Designing a nanobody against FliT

The target was the protein FliT from Methylomagnum ishizawai. Its binding site was a largely helical surface, where alanines and leucines lay among arginines, glutamines and other polar residues.

Target sequence: MSELRSQAETVLALSRRLLALATQGAWAGIAEAERRRTEALSQLFLIDLSDPEDRRFLTDTVENILALDAQTVALVEQERDQAAGQLRQIQLGRQGKNAYLAVRDESSY

Starting nanobody sequence: EVQLVESGGGLVQPGGSLRLSCTASGMSSGHNVMGWYRQAPGNQRELAATIDTDRFIYYADSVKGRFTISRDKNTVYLQMNSLKPEDTAVYYCHLFIYRVYSPSLDYWGQGTQVTVSS

This is the structural model for those sequences.
Amino acid sequence: MSELRSQAETVLALSRRLLALATQGAWAGIAEAERRRTEALSQLFLIDLSDPEDRRFLTDTVENILALDAQTVALVEQERDQAAGQLRQIQLGRQGKNAYLAVRDESSY
Amino acid sequence: EVQLVESGGGLVQPGGSLRLSCTASGMSSGHNVMGWYRQAPGNQRELAATIDTDRFIYYADSVKGRFTISRDKNTVYLQMNSLKPEDTAVYYCHLFIYRVYSPSLDYWGQGTQVTVSS
Repeated sequence: MSELRSQAETVLALSRRLLALATQGAWAGIAEAERRRTEALSQLFLIDLSDPEDRRFLTDTVENILALDAQTVALVEQERDQAAGQLRQIQLGRQGKNAYLAVRDESSY
Repeated sequence: EVQLVESGGGLVQPGGSLRLSCTASGMSSGHNVMGWYRQAPGNQRELAATIDTDRFIYYADSVKGRFTISRDKNTVYLQMNSLKPEDTAVYYCHLFIYRVYSPSLDYWGQGTQVTVSS
């Protein structure tokens, strides 16, 4: 297996990990997985892309990463929108202290 | 059509052990996550443990150190040791299939009852 393919699979695995953690509501693990993916992405972008086949492979890899990320972002935005709605109801009912950021679905604020 | 077949539940005394298994059939090969959720009466379904095809493992804090998840291809196992009354729940096998250009899919088993009775 080439260095490019091995490193690309590392980034893809971590991208799937982020989606799984978001789906599971395991928000505490996302920060670590994101740090690991950022490091792996840095390593991926250092690899020589002289070979046209390697450039096509990386393009396909990036498209897959973006598609997985779109699913993860959609879940995060859905959680944020639900939390924002909850905050708005609390704000209307309490007159004062009002805003707090999105939290896990099973947490009430 | 994906099917999940669970087994291994039952009644045990506190401190006892059970081993759950779940086999997924009718799925194509590819990246996925298998695991176990549980639901006690009157509670929401909560995650217990997962293991994916990339070999990442997750345990909820309430089971960490007592439960061990493992996997052989499309079969996932949950070894539950040092069982406590609060582990009493219906345990559901869960399969999450990653899809890149369509929404990812999830499937649930029918559930198996685990009862830890003092």

All structures and binding effects described here were computed, not measured. Residues are numbered sequentially along each chain, without an antibody numbering scheme.

In the starting model, all three of the nanobody's binding loops reached FliT. CDR1 met target R16, CDR2 spread from target A13 to A26, and CDR3 spanned both the region around target L19 and the helix bearing target N64 and Q71. Each variant was built from and compared with the parent sequence, meaning the best design up to that point.

The first variant carried Y98→R in CDR3, and computed binding went down sharply. The tyrosine had rested against target R16 and L19 and hydrogen-bonded to the R16 backbone. No reliable pose emerged with arginine, whose positive charge may have been repelled by R16. The edit was dropped.

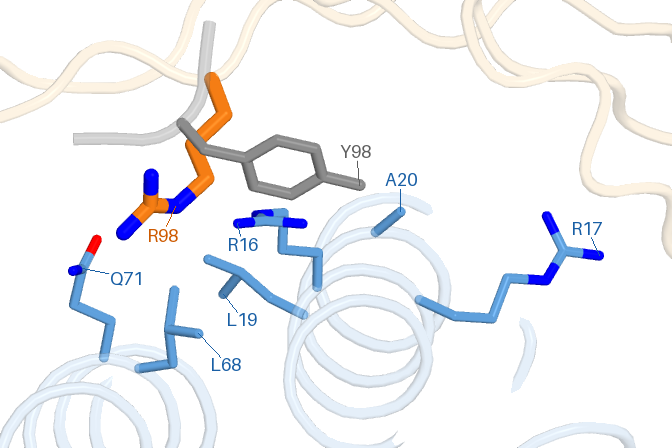
Y98→R is shown near target R16 and L19, with the old side chain gray, the new one orange and target residues blue. Throughout, dashed lines are the polar contacts of just the one model drawn; only those that persist from model to model count as bonds in the text.

Combining F56→G in CDR2 with F96→Y and Y101→I in CDR3 made predicted binding much weaker. Binder F56 had covered target A13 and R17, F96 had met target L19 and T23, and Y101 had engaged target N64 and A67. Removing aromatic rings plausibly cost packing, but the variant could not be placed with confidence and was discarded.

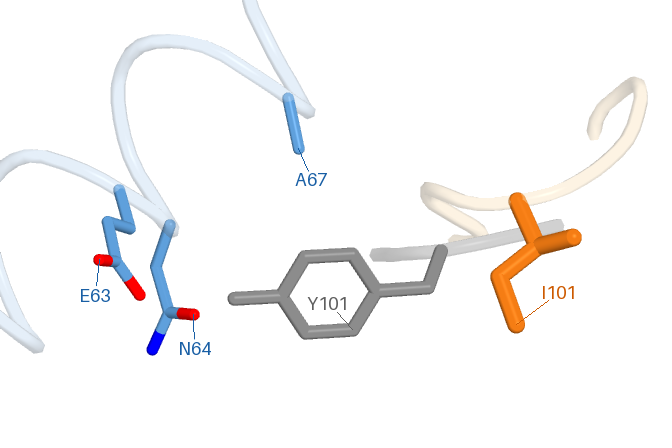
Y101→I is overlaid on the parent's pose beside target E63, N64 and A67.

With F56→E, P103→G and S104→T, predicted affinity decreased greatly. Glutamate replaced the ring lying on target A13 and R17, glycine may have loosened CDR3, and threonine altered a hydrogen-bonding partner of target Q71. The new pose was uncertain, and the parent sequence stood.

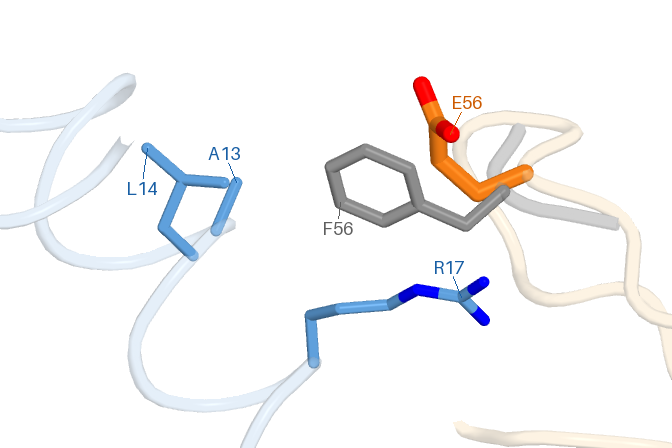
F56→E is overlaid on the parent's pose near target A13, L14 and R17.

A variant bearing D54→W, I57→Q and Y98→M was far inferior by the score and was set aside. Binder D54 had formed a salt bridge with target R16, and Y98 had bonded to that arginine's backbone, while I57 only grazed target R17. No dependable pose resulted, but neither tryptophan nor methionine offered the same chemistry toward R16.

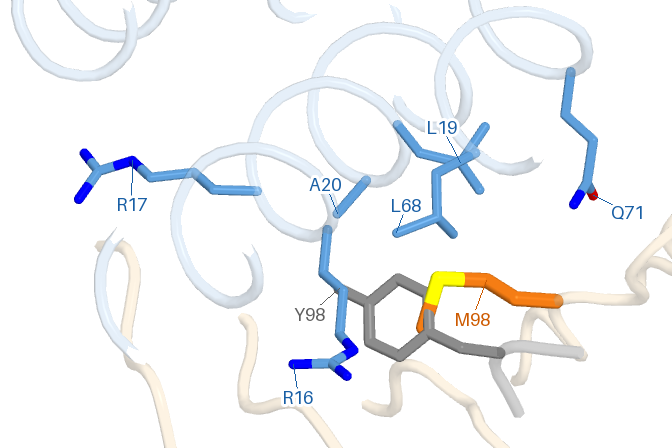
Y98→M is shown with target R16, L19 and A20.

The edits I57→V, Y101→L and S104→N were predicted to diminish binding and were not kept. Leucine lacked the hydroxyl suited to hydrogen bonding with target N64, and asparagine may have fitted less well than serine beside target Q71. The model was too uncertain to confirm either idea.

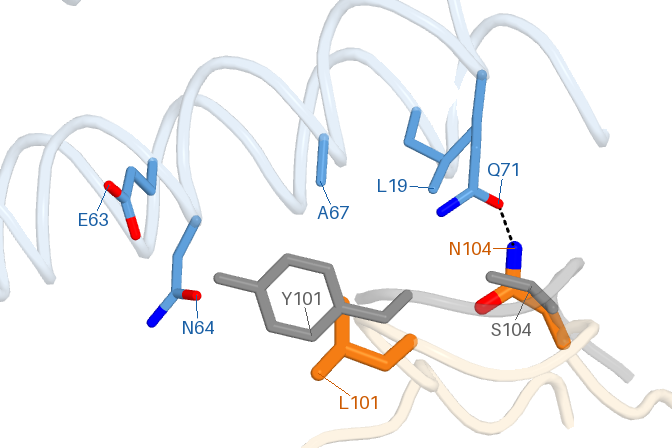
S104→N and Y101→L are shown with target N64, A67 and Q71.

When H31→P and V33→A in CDR1 accompanied F56→Y, computed binding went down. Binder H31 had hydrogen-bonded to target R16, which a proline side chain cannot do. The other edits shortened a residue near target A20 and Q24 and added a hydroxyl to the ring on target A13. The variant had no clear pose and was dropped.

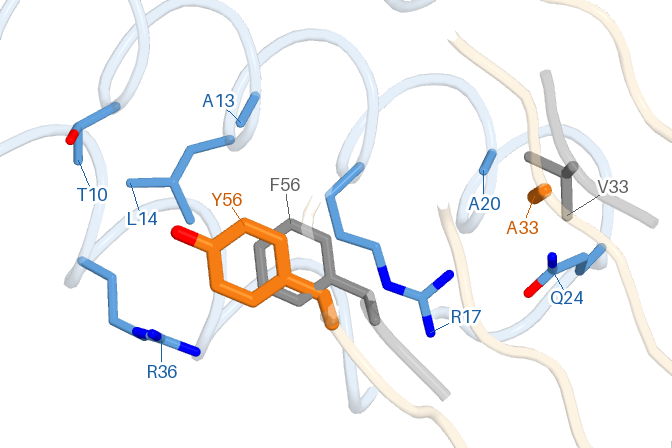
F56→Y and V33→A are shown with target A13, R17, A20 and Q24.

The single edit S104→D made predicted binding much weaker. Serine had bonded to target Q71 through both backbone and side chain. Aspartate gave no trustworthy pose, perhaps because a charge was poorly accommodated between Q71 and the nonpolar target L19. Serine stayed.

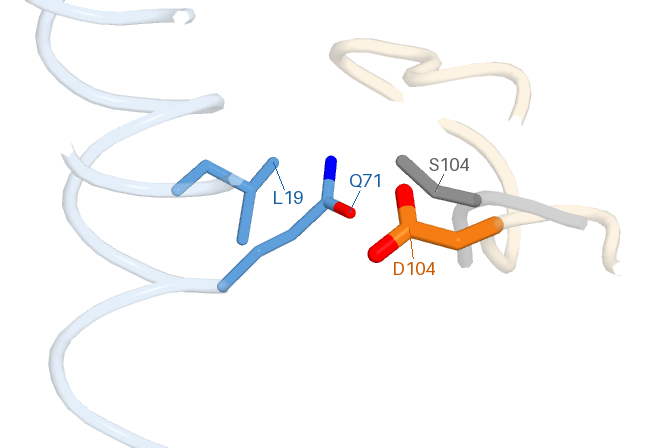
S104→D is overlaid on the parent's pose beside target L19 and Q71.

With D54→S, F96→L and S104→T, predicted affinity increased. Binder L96 lay against target A20, T23 and Q24, leaving target L19, which T104 now contacted. Position 104 lost its bonds to target Q71, but the backbones of binder V100 and S102 took up that partner, and the I57 backbone bonded to target R17. These gains apparently outweighed losing the salt bridge to target R16 and the contacts of binder L47 and T50 with target Q24. No single edit could be credited, and all three entered the parent sequence.

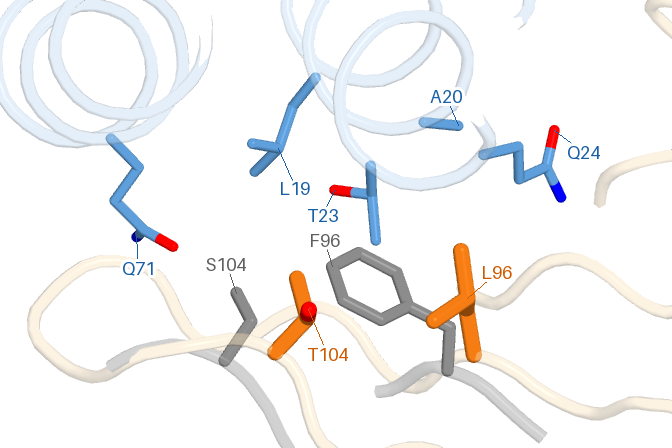
F96→L and S104→T are shown with target L19, A20, T23, Q24 and Q71.

The combination V33→H, S54→T and S102→F was predicted to diminish binding greatly and was rejected. Binder V33 and S54 had only brushed FliT, and S102 had bonded to target Q71 through its backbone. Added bulk may have interfered, but with no reliable pose, the contacts did not explain the drop.

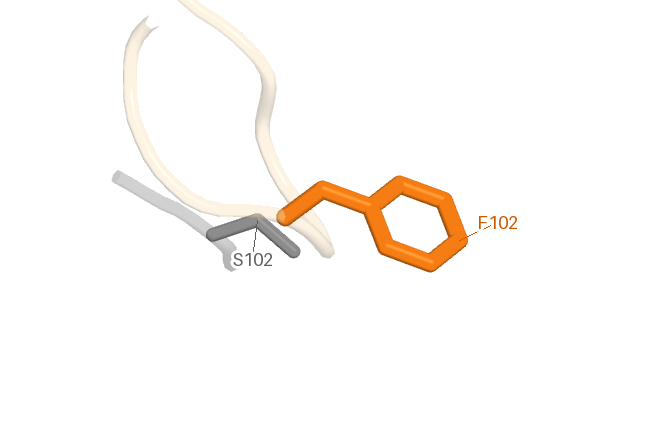
S102→F is overlaid on the parent's pose, with no target residue close enough to draw.

Editing consecutive CDR3 residues, V100→I, Y101→L and S102→Y, sent computed binding far down. This segment had rested on target N64 and A67 while its backbone held target Q71. The new side chains may have disturbed its shape, although their placement was unresolved. The parent sequence was retained.

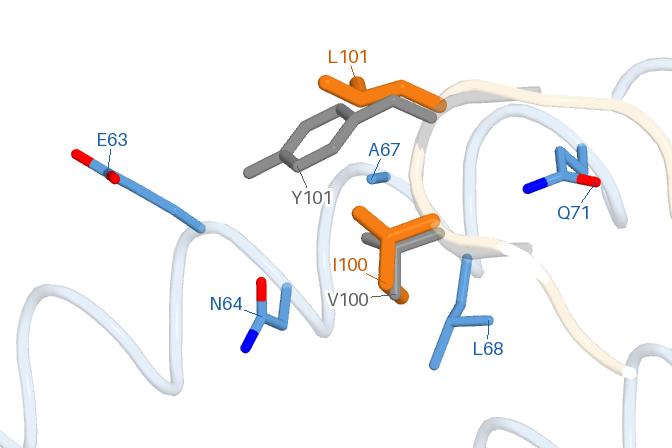
V100→I and Y101→L are shown with target N64, A67, L68 and Q71.

A variant with H94→Q, Y98→I and P103→D was superior by the score and became the parent sequence. Binder H94 had made no steady contact, whereas the amide of Q94 hydrogen-bonded to target Q24. I98 gave up tyrosine's bond to the target R16 backbone but packed against R16, L19 and A20, a surface suited to an aliphatic side chain. D103, like proline, only skimmed target Q71. Elsewhere, binder V100 reached target L68 and Y101 regained its bond to target N64, while T104 left L19. The edits' separate contributions remained unknown.

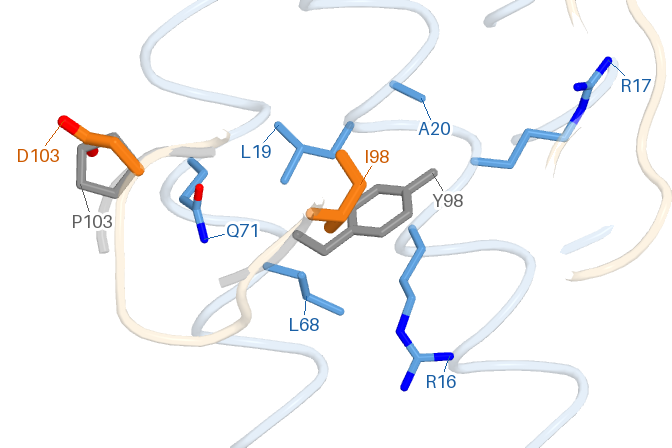
Y98→I and P103→D are shown with target R16, L19, A20 and Q71.

On its own, L96→I decreased predicted affinity. Isoleucine kept target T23 and Q24 but lost target A20, although binder T50 gained a contact with Q24. Since the two side chains are isomers, leucine's branching farther from the backbone probably fitted better, and leucine was kept.

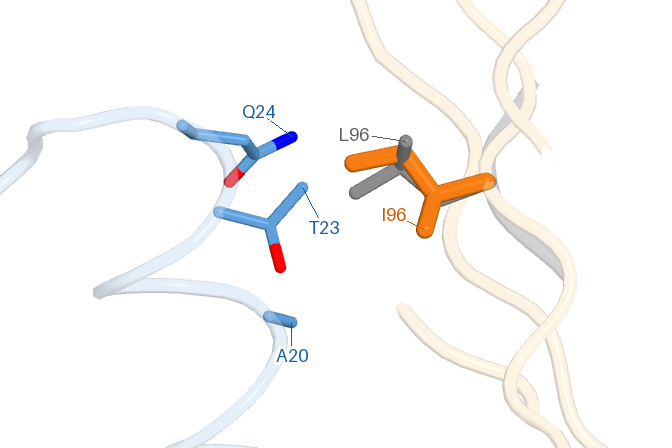
L96→I is shown with target A20, T23 and Q24.

Joining L96→I to S54→K and D103→N made predicted binding much weaker. Binder S54 and D103 had made only glancing contacts, but lysine brought a positive charge near target R16, which may have compounded the cost of isoleucine. No convincing pose was found, and the variant was discarded.

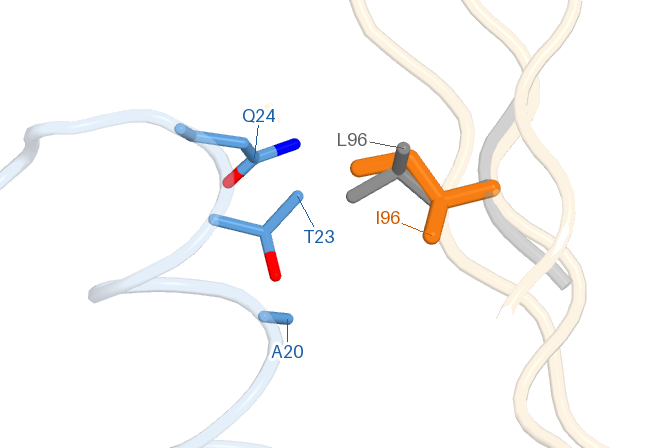
L96→I is overlaid on the parent's pose near target A20, T23 and Q24.

After H31→Q, V33→S and L96→S, computed binding went down steeply. Binder H31 had leaned on target R16, V33 had scarcely reached FliT, and L96 had covered target A20, T23 and Q24. Serine was probably too small and polar to replace leucine, though the uncertain pose left the cause open. The parent sequence was unchanged.

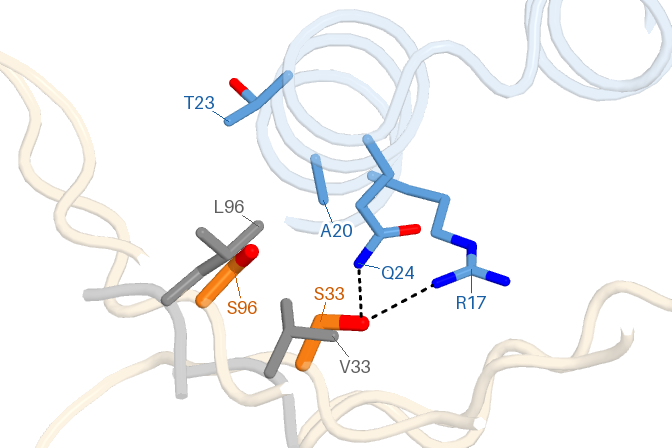
L96→S and V33→S are shown with target A20, T23 and Q24.

The reversion S54→D was predicted to boost binding and was carried forward. Where serine had merely grazed target A13, aspartate packed against it and restored the salt bridge to target R16. Binder H31 also bonded to R16 again, and framework Y37 bonded to the target Q24 backbone. Attraction to R16 seemed to outweigh repulsion from nearby target E9, suggesting that the earlier variant containing D54→S had advanced despite that edit.

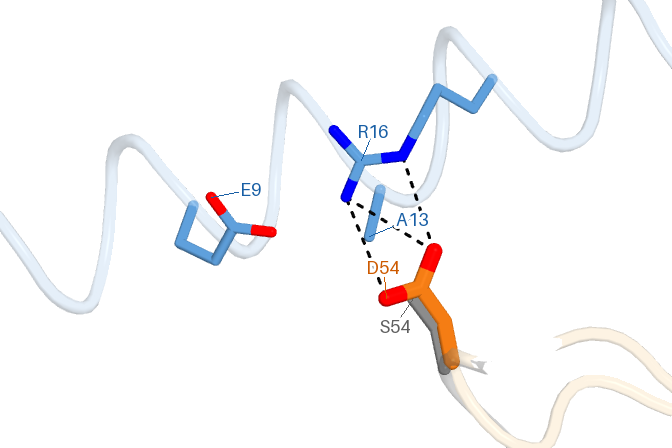
S54→D is shown with target E9, A13 and R16.

The set Y58→F, L96→K and V100→A was far inferior by the score and was dropped. Binder F58 kept target A26 but lost L21 and G29, and binder A100 no longer reached target N64. K96 hydrogen-bonded to target T23 but left target Q24, which also lost its bonds to binder Y37 and Q94. The cost may therefore have been spread across the interface.

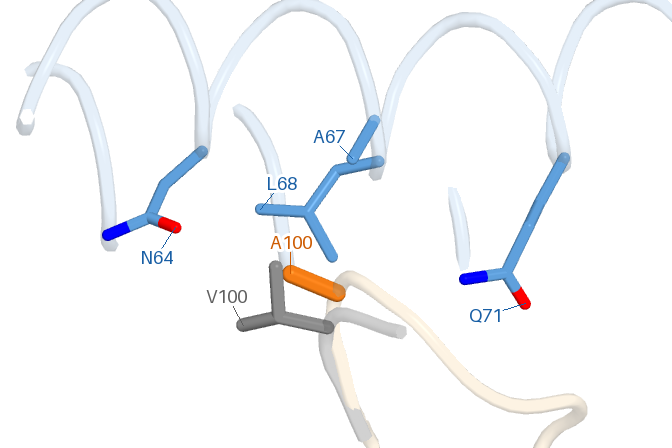
V100→A is shown with target N64, L68 and Q71.

Made alone, V33→S increased predicted affinity and joined the parent sequence. Valine had hardly touched target A20 and Q24, whereas serine's small hydroxyl-bearing side chain hydrogen-bonded to Q24, the likely source of the gain. Binder L47, T50 and T104 picked up packing on target A26, Q24 and L19, respectively, while I98 lost target L19 and A20. Companion edits had probably masked this benefit earlier.

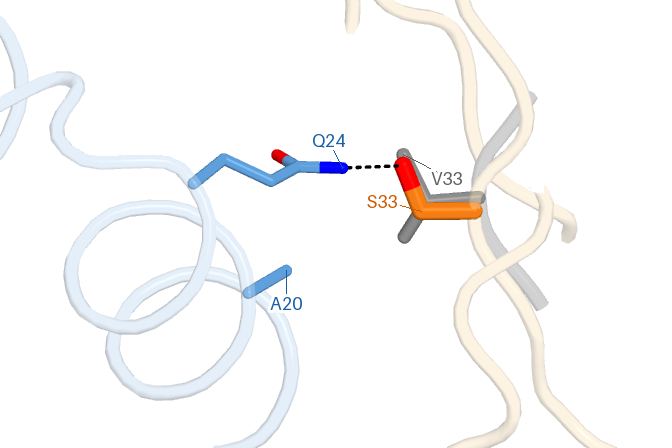
V33→S is shown with target A20 and Q24.

With H31→I, predicted binding was weaker. Isoleucine still lay against target R16 but could not reproduce histidine's hydrogen bond, and renewed contact between binder I98 and target A20 apparently did not compensate. Histidine was retained.

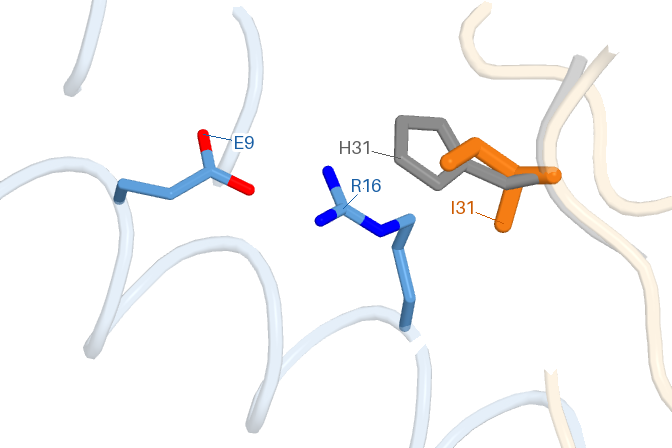
H31→I is shown with target E9 and R16.

Together, S33→F, L96→Y and I98→L were predicted to diminish binding severely and were not adopted. Phenylalanine removed the hydroxyl bonded to target Q24, and rings at both 33 and 96 may have crowded that region, while leucine reshaped a side chain resting on target R16. The new contacts could not be modelled reliably.

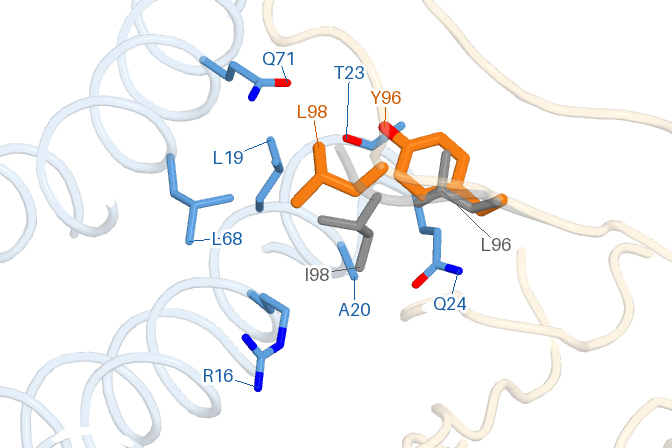
L96→Y and I98→L are overlaid on the parent's pose near target R16, A20, T23 and Q24.

The best design was thus the variant made by the lone V33→S edit. It differed from the start by V33→S, H94→Q, F96→L, Y98→I, P103→D and S104→T. Its predicted binding was far stronger than the starting nanobody's, and its interface was modelled with confidence.

Final sequence: EVQLVESGGGLVQPGGSLRLSCTASGMSSGHNSMGWYRQAPGNQRELAATIDTDRFIYYADSVKGRFTISRDKNTVYLQMNSLKPEDTAVYYCQLLIIRVYSDTLDYWGQGTQVTVSS

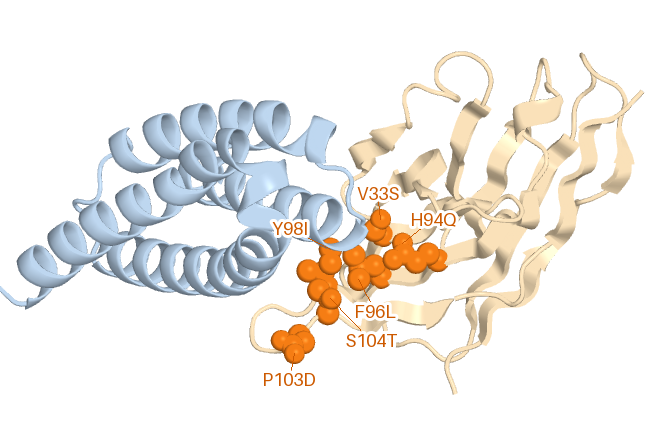
The whole final complex is shown with FliT pale blue, the nanobody pale orange and side chains that differ from the start as orange spheres.

Overall, the predictions favored a binder that supplied polar partners to target R16, Q24 and Q71. R16 was best served by aspartate at binder position 54 and a hydrogen-bonding histidine at 31. Q24 suited a small hydroxyl at binder position 33, supported by Q94 and Y37. Q71 was held by the backbone of binder R99, V100 and S102, which suggested preserving the shape of CDR3.

Around these bonds, the predictions favored closely fitted packing, most clearly from leucine at binder position 96. Aromatic residues at 56, 58 and 101, aliphatic ones at 98 and 100, and threonine at 104 completed the interface, although the evidence for those choices came from combined edits. The clearest things to avoid were arginine at 98, aspartate at 104, and isoleucine at 31 or 96. Less certainly, the predictions also disfavored bulk at 33, lysine at 54, loss of the ring at 56 or 101, and polar or charged residues at 96.